Substitutions in a minibinder against a bacterial protein-tyrosine-phosphatase

The binder covered a surface of a bacterial protein-tyrosine-phosphatase where the two ends of the enzyme's chain lie beside several loops, presenting a mix of nonpolar side chains, charged groups and exposed backbone. All effects described here were derived by evaluating the interfaces of computed structures, and none was measured.

Target sequence: MFQRILVVCTGNICRSPVAAALLANALPDRQIESAGLGALVDHGVEPSARALGEAEGLNLASHQARQLSVEMLHTADLILVMSEGQRRAVGELAPEAMGKTMRLGRWLDGGRDIPDPYRKSPEAFEHVHQLLKDATGAWAARL

Starting binder sequence (64 residues): SLRELIEELKDRLPPSFAGETEIAEIIFENSVRAGDTVTLRHLARLVTRAVAEARAERRRAGLQ

Each design was made from, and compared with, the best one so far, called the reference. The starting binder was the first reference.

Gly19→Ser added a side chain in the binder's second helix, where glycine had only grazed target Arg142. Predicted affinity fell sharply. The variant could not be placed reliably on the target, which suggested that this position has little room or needs the backbone freedom of glycine.

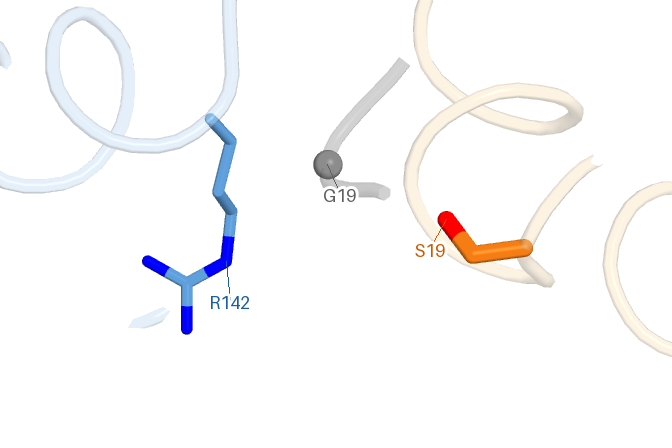
Gly19→Ser laid onto the reference pose near target Arg142, with the old residue in gray, the new one in orange and the target's in blue. In every panel, a dashed line is a polar contact in that particular model; the description keeps to bonds found in a majority of the models.

Ala24→Tyr + Ile26→Tyr replaced an alanine lightly touching target Met1 and Phe2 and an isoleucine resting against target Met102, Arg106 and Trp107. The design was predicted to bind much more weakly. No dependable binding mode emerged, and either ring may have crowded the interface.

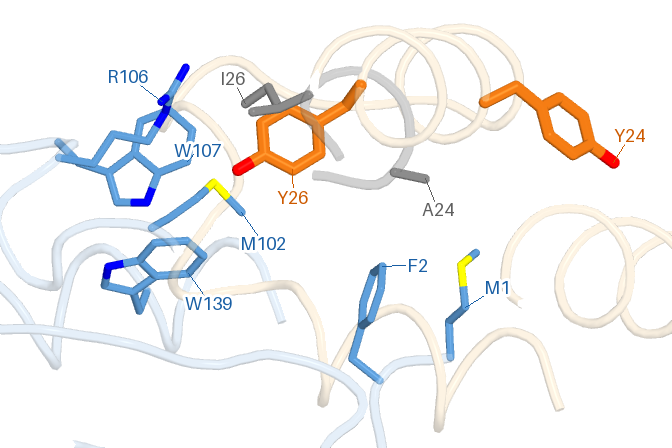
Ala24→Tyr + Ile26→Tyr laid onto the reference pose, with target Met1, Phe2, Met102, Arg106 and Trp107.

Leu46→His altered a third-helix residue that lay against target Phe2 and Asp77. Predicted affinity was essentially unchanged. The histidine met target Met1 instead, and binder Leu43 lost contact with target Phe2. A new hydrogen bond from binder Asp36 to the backbone of target Met98 may have helped offset this and other losses. Leucine was kept.

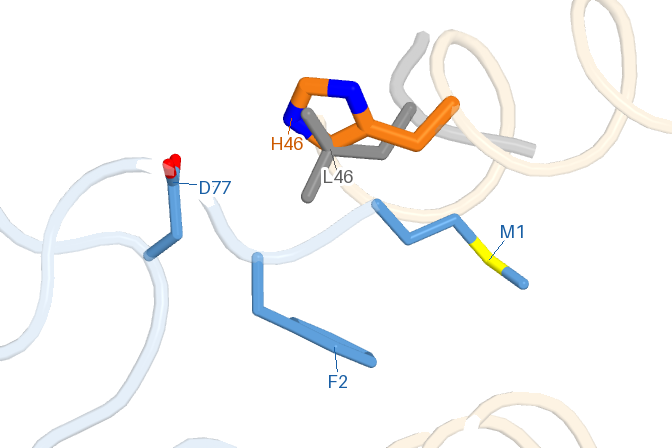
Leu46→His beside target Met1, Phe2 and Asp77.

Gly19→Gln + Ile26→Phe changed the glycine near target Arg142 and the isoleucine on target Met102, Arg106 and Trp107. The pair was predicted to diminish binding greatly, and no reliable complex was obtained. Losing the glycine could have sufficed, as with serine, so the phenylalanine's effect remained unknown.

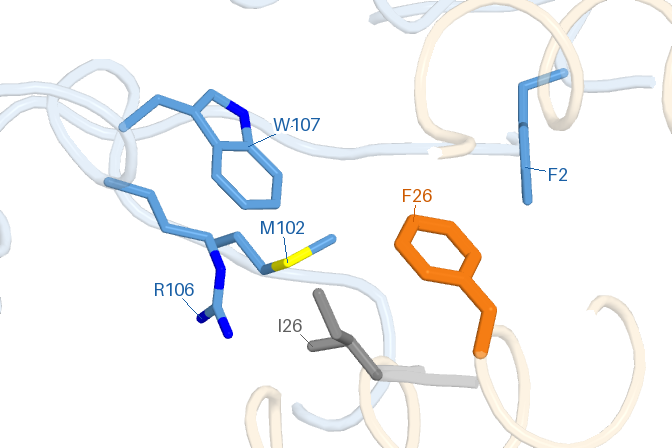
Ile26→Phe laid onto the reference pose, with target Phe2, Met102, Arg106 and Trp107.

In Asp36→Lys + Val38→Tyr, both original residues touched target Glu96, and the aspartate, in a binder loop, also hydrogen-bonded to the backbone of target Gly99. Predicted affinity fell. The lysine lay against target Pro95 and Glu96, and the tyrosine against target His74 and Glu96. These contacts perhaps failed to replace the lost hydrogen bond, although neither substitution was tested alone.

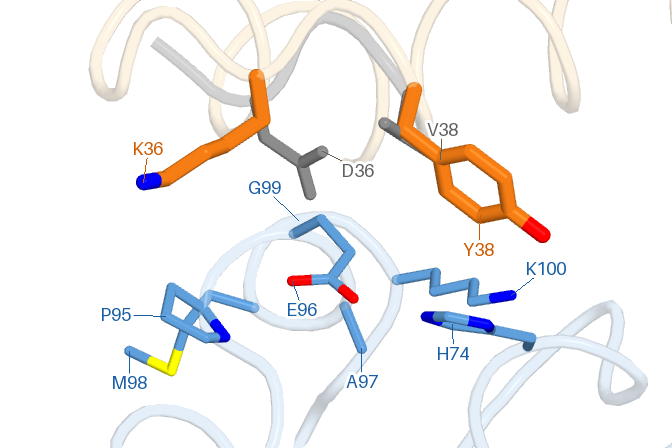
Asp36→Lys + Val38→Tyr with target His74, Pro95, Glu96 and Gly99.

Val38→Leu enlarged the third-helix side chain resting on target Glu96. The design was predicted to bind about as tightly as the reference and was not adopted. Leucine made the same contact, apparently gaining nothing from its extra carbon.

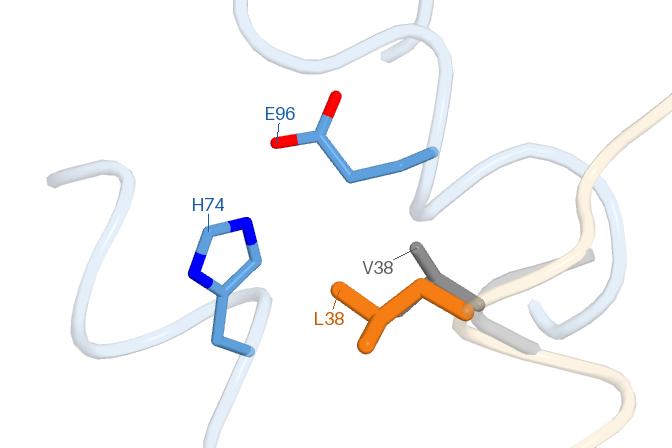
Val38→Leu beside target His74 and Glu96.

Ile23→Phe changed a second-helix residue nestled among target Phe2, Trp139, Arg142 and Leu143. A steep fall in predicted affinity followed, and the binder's placement became uncertain. This largely nonpolar pocket probably accommodates a branched aliphatic group better than a larger, rigid ring.

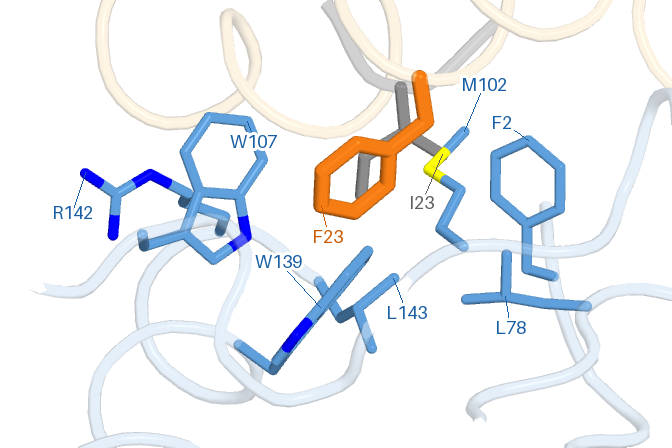
Ile23→Phe among target Phe2, Trp139, Arg142 and Leu143.

Glu22→Pro + Leu46→Asp removed a glutamate that touched target Trp107 and formed a salt bridge with target Arg142, along with the leucine on target Phe2 and Asp77. This design was predicted to bind more weakly. The proline made no lasting contact, while the aspartate touched target Met1 and sat near the like charge of target Asp77. Binder Glu20 also lost its hydrogen bonds to the target's N-terminal backbone. The missing bonds, charge repulsion or helix strain from proline could each have contributed.

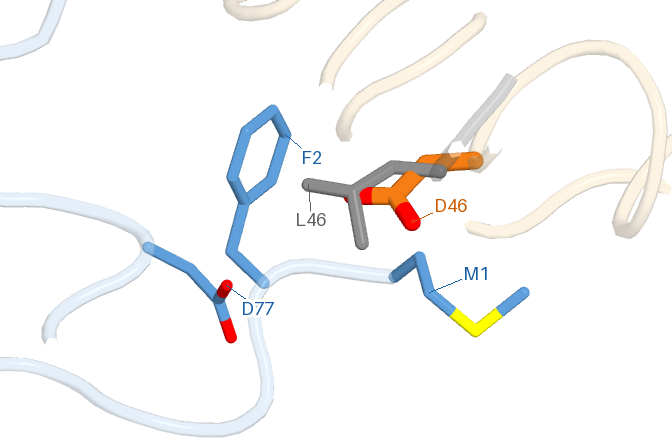
Leu46→Asp beside target Met1, Phe2 and Asp77.

Ile26→Val shortened the side chain lying on target Met102, Arg106 and Trp107. Predicted affinity held steady, and the reference stood. Valine still reached target Met102 and Arg106, suggesting that this position's contact with the tryptophan was dispensable.

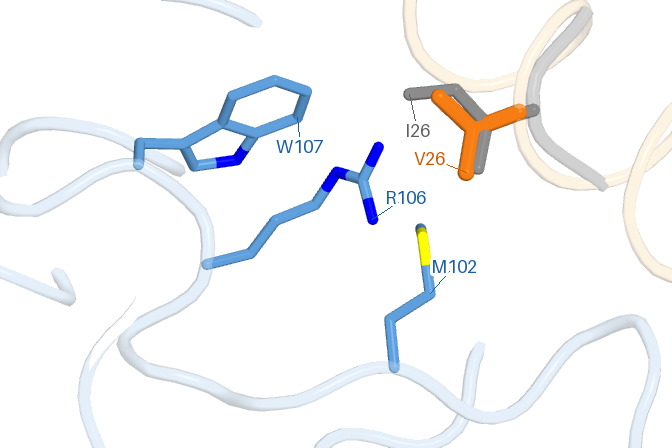
Ile26→Val with target Met102, Arg106 and Trp107.

His42→Arg + Ala50→Ser changed the third helix, where the histidine touched and hydrogen-bonded to target Asp77 and the alanine brushed target Met1. Predicted affinity rose, and both substitutions entered the reference. The arginine formed a salt bridge with target Asp77 and a hydrogen bond to the backbone of target His74, despite the nearby positive charge of target Lys100. Elsewhere, binder Asp36 bonded to the backbone of target Met98, and binder Val47 reached target Met1. Serine remained marginal, which made the arginine's interactions a plausible explanation, but no design separated the two substitutions.

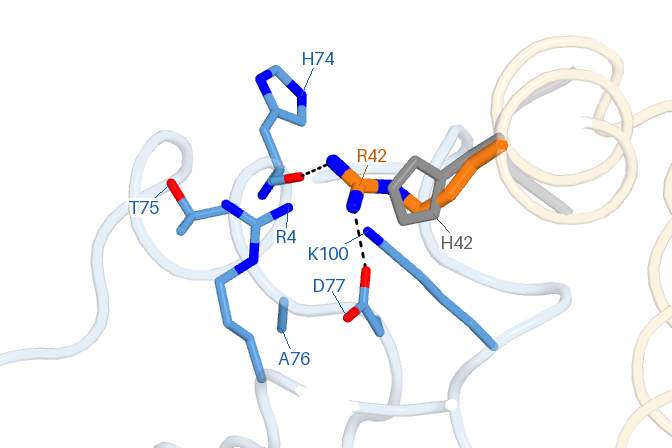
His42→Arg with target His74, Asp77 and Lys100.

Arg42→Tyr then replaced the arginine that engaged target Asp77 and His74. The substitution was predicted to diminish binding. Tyrosine lay against target Asp77 and Lys100 and bonded to the aspartate's backbone, while binder Ile26 and Ile27 lost contact with target Met102. The absent salt bridge may explain the fall, consistent with a preference for positive charge here.

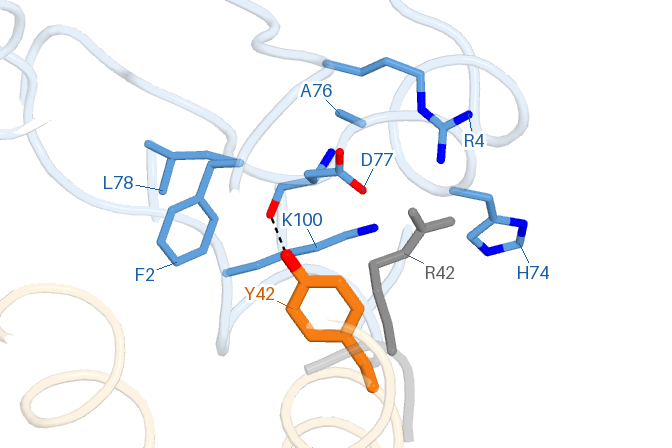
Arg42→Tyr with target His74, Asp77 and Lys100.

Val38→Ala trimmed the residue on target Glu96. Little changed in predicted affinity, and valine stayed. Alanine scarcely reached the glutamate, so that contact probably contributed little, in keeping with the leucine result.

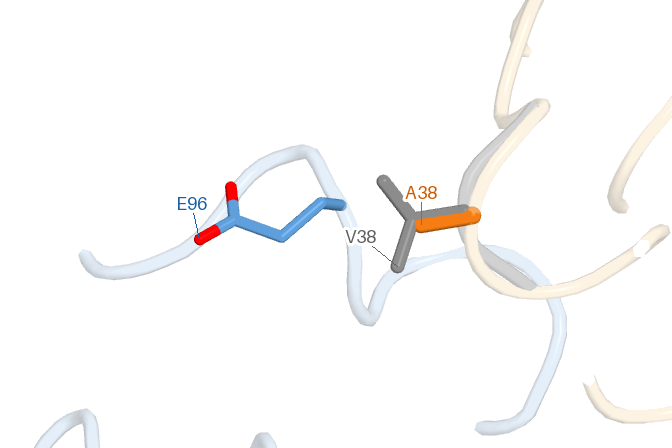
Val38→Ala beside target Glu96.

Leu13→Gly removed a side chain from a binder loop position with no persistent target contact. The design was predicted to bind more tightly and became the reference. Glycine likewise stayed clear of the target, while binder Leu46 gained contact with target Met1 and binder Ile27 lost contact with target Met102. These shifts did not explain the gain, though a freer loop may have let the helices settle differently.

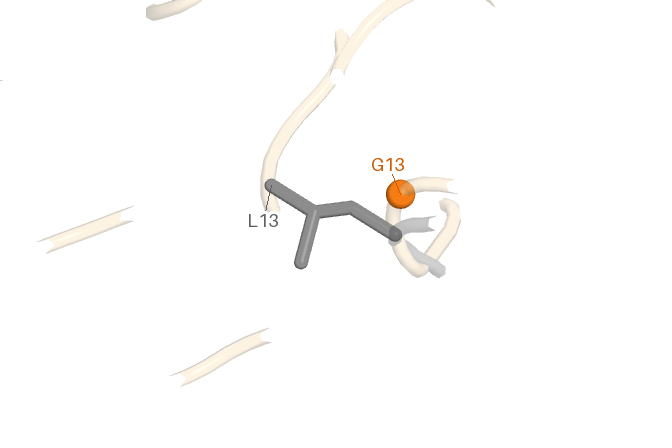
Leu13→Gly, with no target residue near enough to be drawn.

Gly19→Asn + Leu46→Gln put amides in place of the glycine near target Arg142 and the leucine on target Met1, Phe2 and Asp77. Predicted affinity fell markedly. Yet the asparagine touched target Arg142 and hydrogen-bonded to the backbone of target Ala141, and the glutamine bonded to target Asp77 and the backbone of target Met1. Polar groups must shed water to form such bonds, so the net benefit can be small. Earlier results pointed to the lost glycine, without excluding a cost from glutamine.

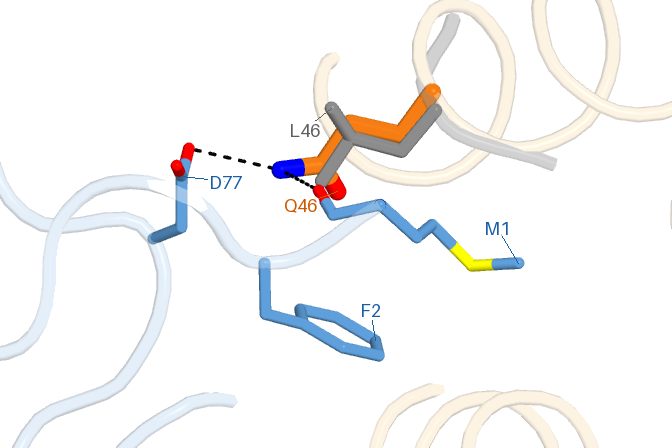
Leu46→Gln beside target Met1, Phe2 and Asp77.

Ser31→Thr added a methyl group to a second-helix residue that skimmed target Gly99. It was predicted to diminish binding severely. Threonine made similarly faint contact, but binder Asp36 lost its hydrogen bonds to the backbone of target Met98 and Gly99. The branched side chain may have displaced the neighboring binder loop.

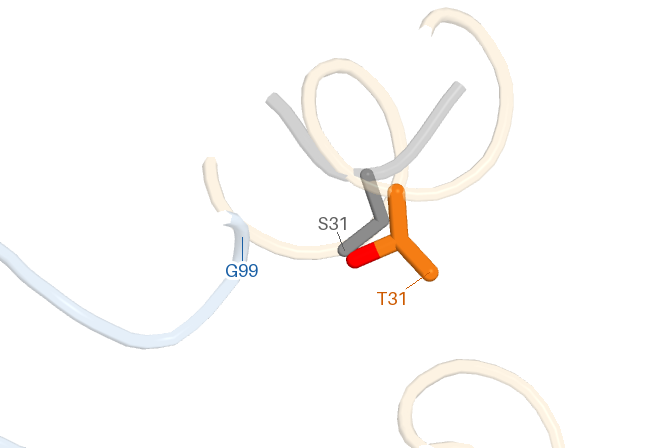
Ser31→Thr near target Gly99.

Leu46→Lys introduced a positive charge where leucine met target Met1, Phe2 and Asp77. Predicted affinity stayed level, and the reference was retained. Lysine kept the methionine contact and formed a salt bridge with target Asp77, but left target Phe2 and approached the like charge of target Arg4. These effects probably cancelled.

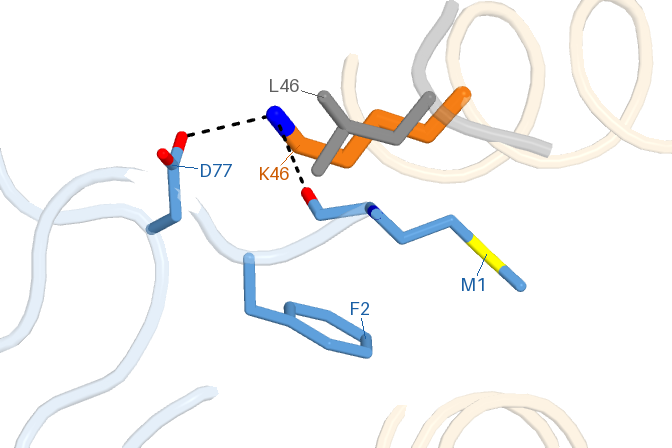
Leu46→Lys beside target Met1, Phe2 and Asp77.

Gly19→Phe placed an aromatic ring at the glycine bordering target Arg142. The resulting design was predicted to bind far more weakly. The ring rested on that arginine, and binder Leu46 lost contact with target Met1, which hardly accounted for so large a fall. Since small, polar serine had also been costly, the position appeared to need glycine itself.

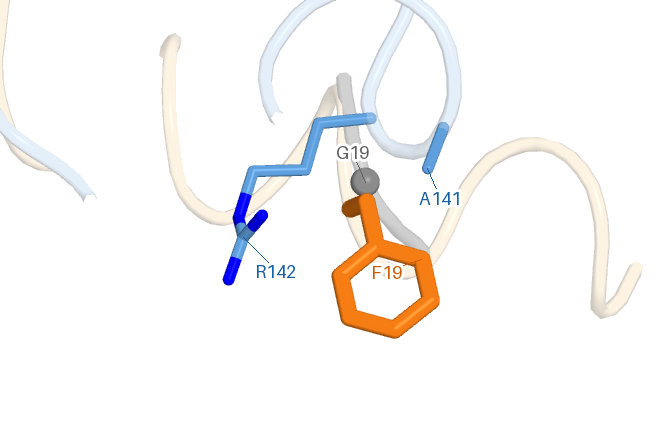
Gly19→Phe beside target Ala141 and Arg142.

Thr39→Asp + Ser50→Leu replaced a third-helix threonine that hydrogen-bonded to the backbone of target Glu96 and sat against target Gly99 and Lys100, together with a serine just within reach of target Met1. Predicted affinity fell steeply. The aspartate only brushed target Glu96, the leucine stayed peripheral, and binder Glu20 and Asp36 lost backbone bonds to target Met1 and Met98, respectively. A charged aspartate cannot donate a hydrogen bond as threonine's hydroxyl does, which offered a likely reason, although leucine's share was not isolated.

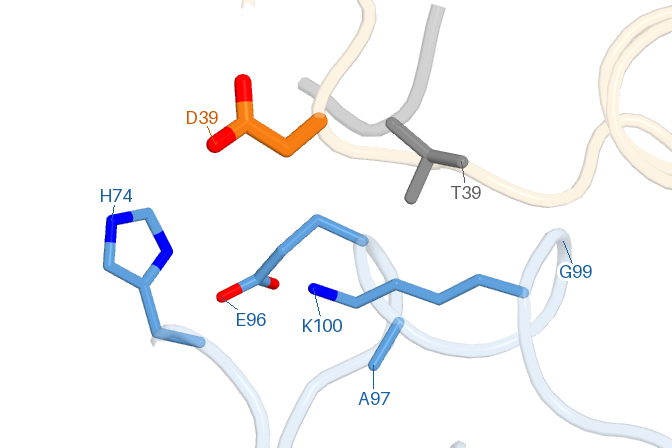
Thr39→Asp with target Glu96, Gly99 and Lys100.

The best design overall carried Leu13→Gly + His42→Arg + Ala50→Ser. It was predicted to bind far more tightly than the starting binder, and its interface was modelled with confidence.

Final binder sequence: SLRELIEELKDRGPPSFAGETEIAEIIFENSVRAGDTVTLRRLARLVTRSVAEARAERRRAGLQ

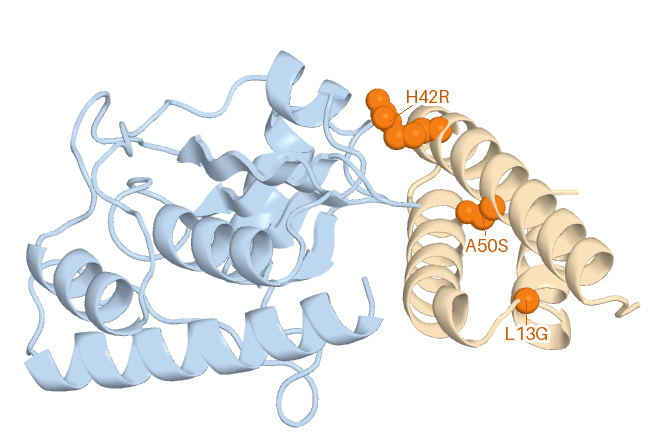
The final complex, with the target in pale blue, the binder in pale orange and the side chains that differ from the start as orange spheres.

Taken together, the predictions favored an aliphatic center, with binder Ile23 in the pocket of target Phe2, Trp139, Arg142 and Leu143, binder Ile27 and Leu43 on target Phe2, and isoleucine or valine at position 26. Polar anchors surrounded it in the best model. Binder Glu20 held the target's N-terminal backbone and Arg30, binder Glu22 paired with target Arg142, and binder Asp36 and Thr39 hydrogen-bonded to the backbone of the target's Glu96–Gly99 loop. Opposite target Asp77, binder position 42 did best with arginine.

The predictions also favored glycine at binder positions 13 and 19 and serine at 31. Position 38 tolerated alanine or leucine, and position 46 histidine or lysine, without gain. The changes most clearly to avoid were a side chain at 19, an aromatic ring at 23, branching at 31 and tyrosine at 42. Rings at 24, 26 or 38, proline at 22, lysine at 36 and aspartate at 39 or 46 were also disfavored, though only on the evidence of paired substitutions.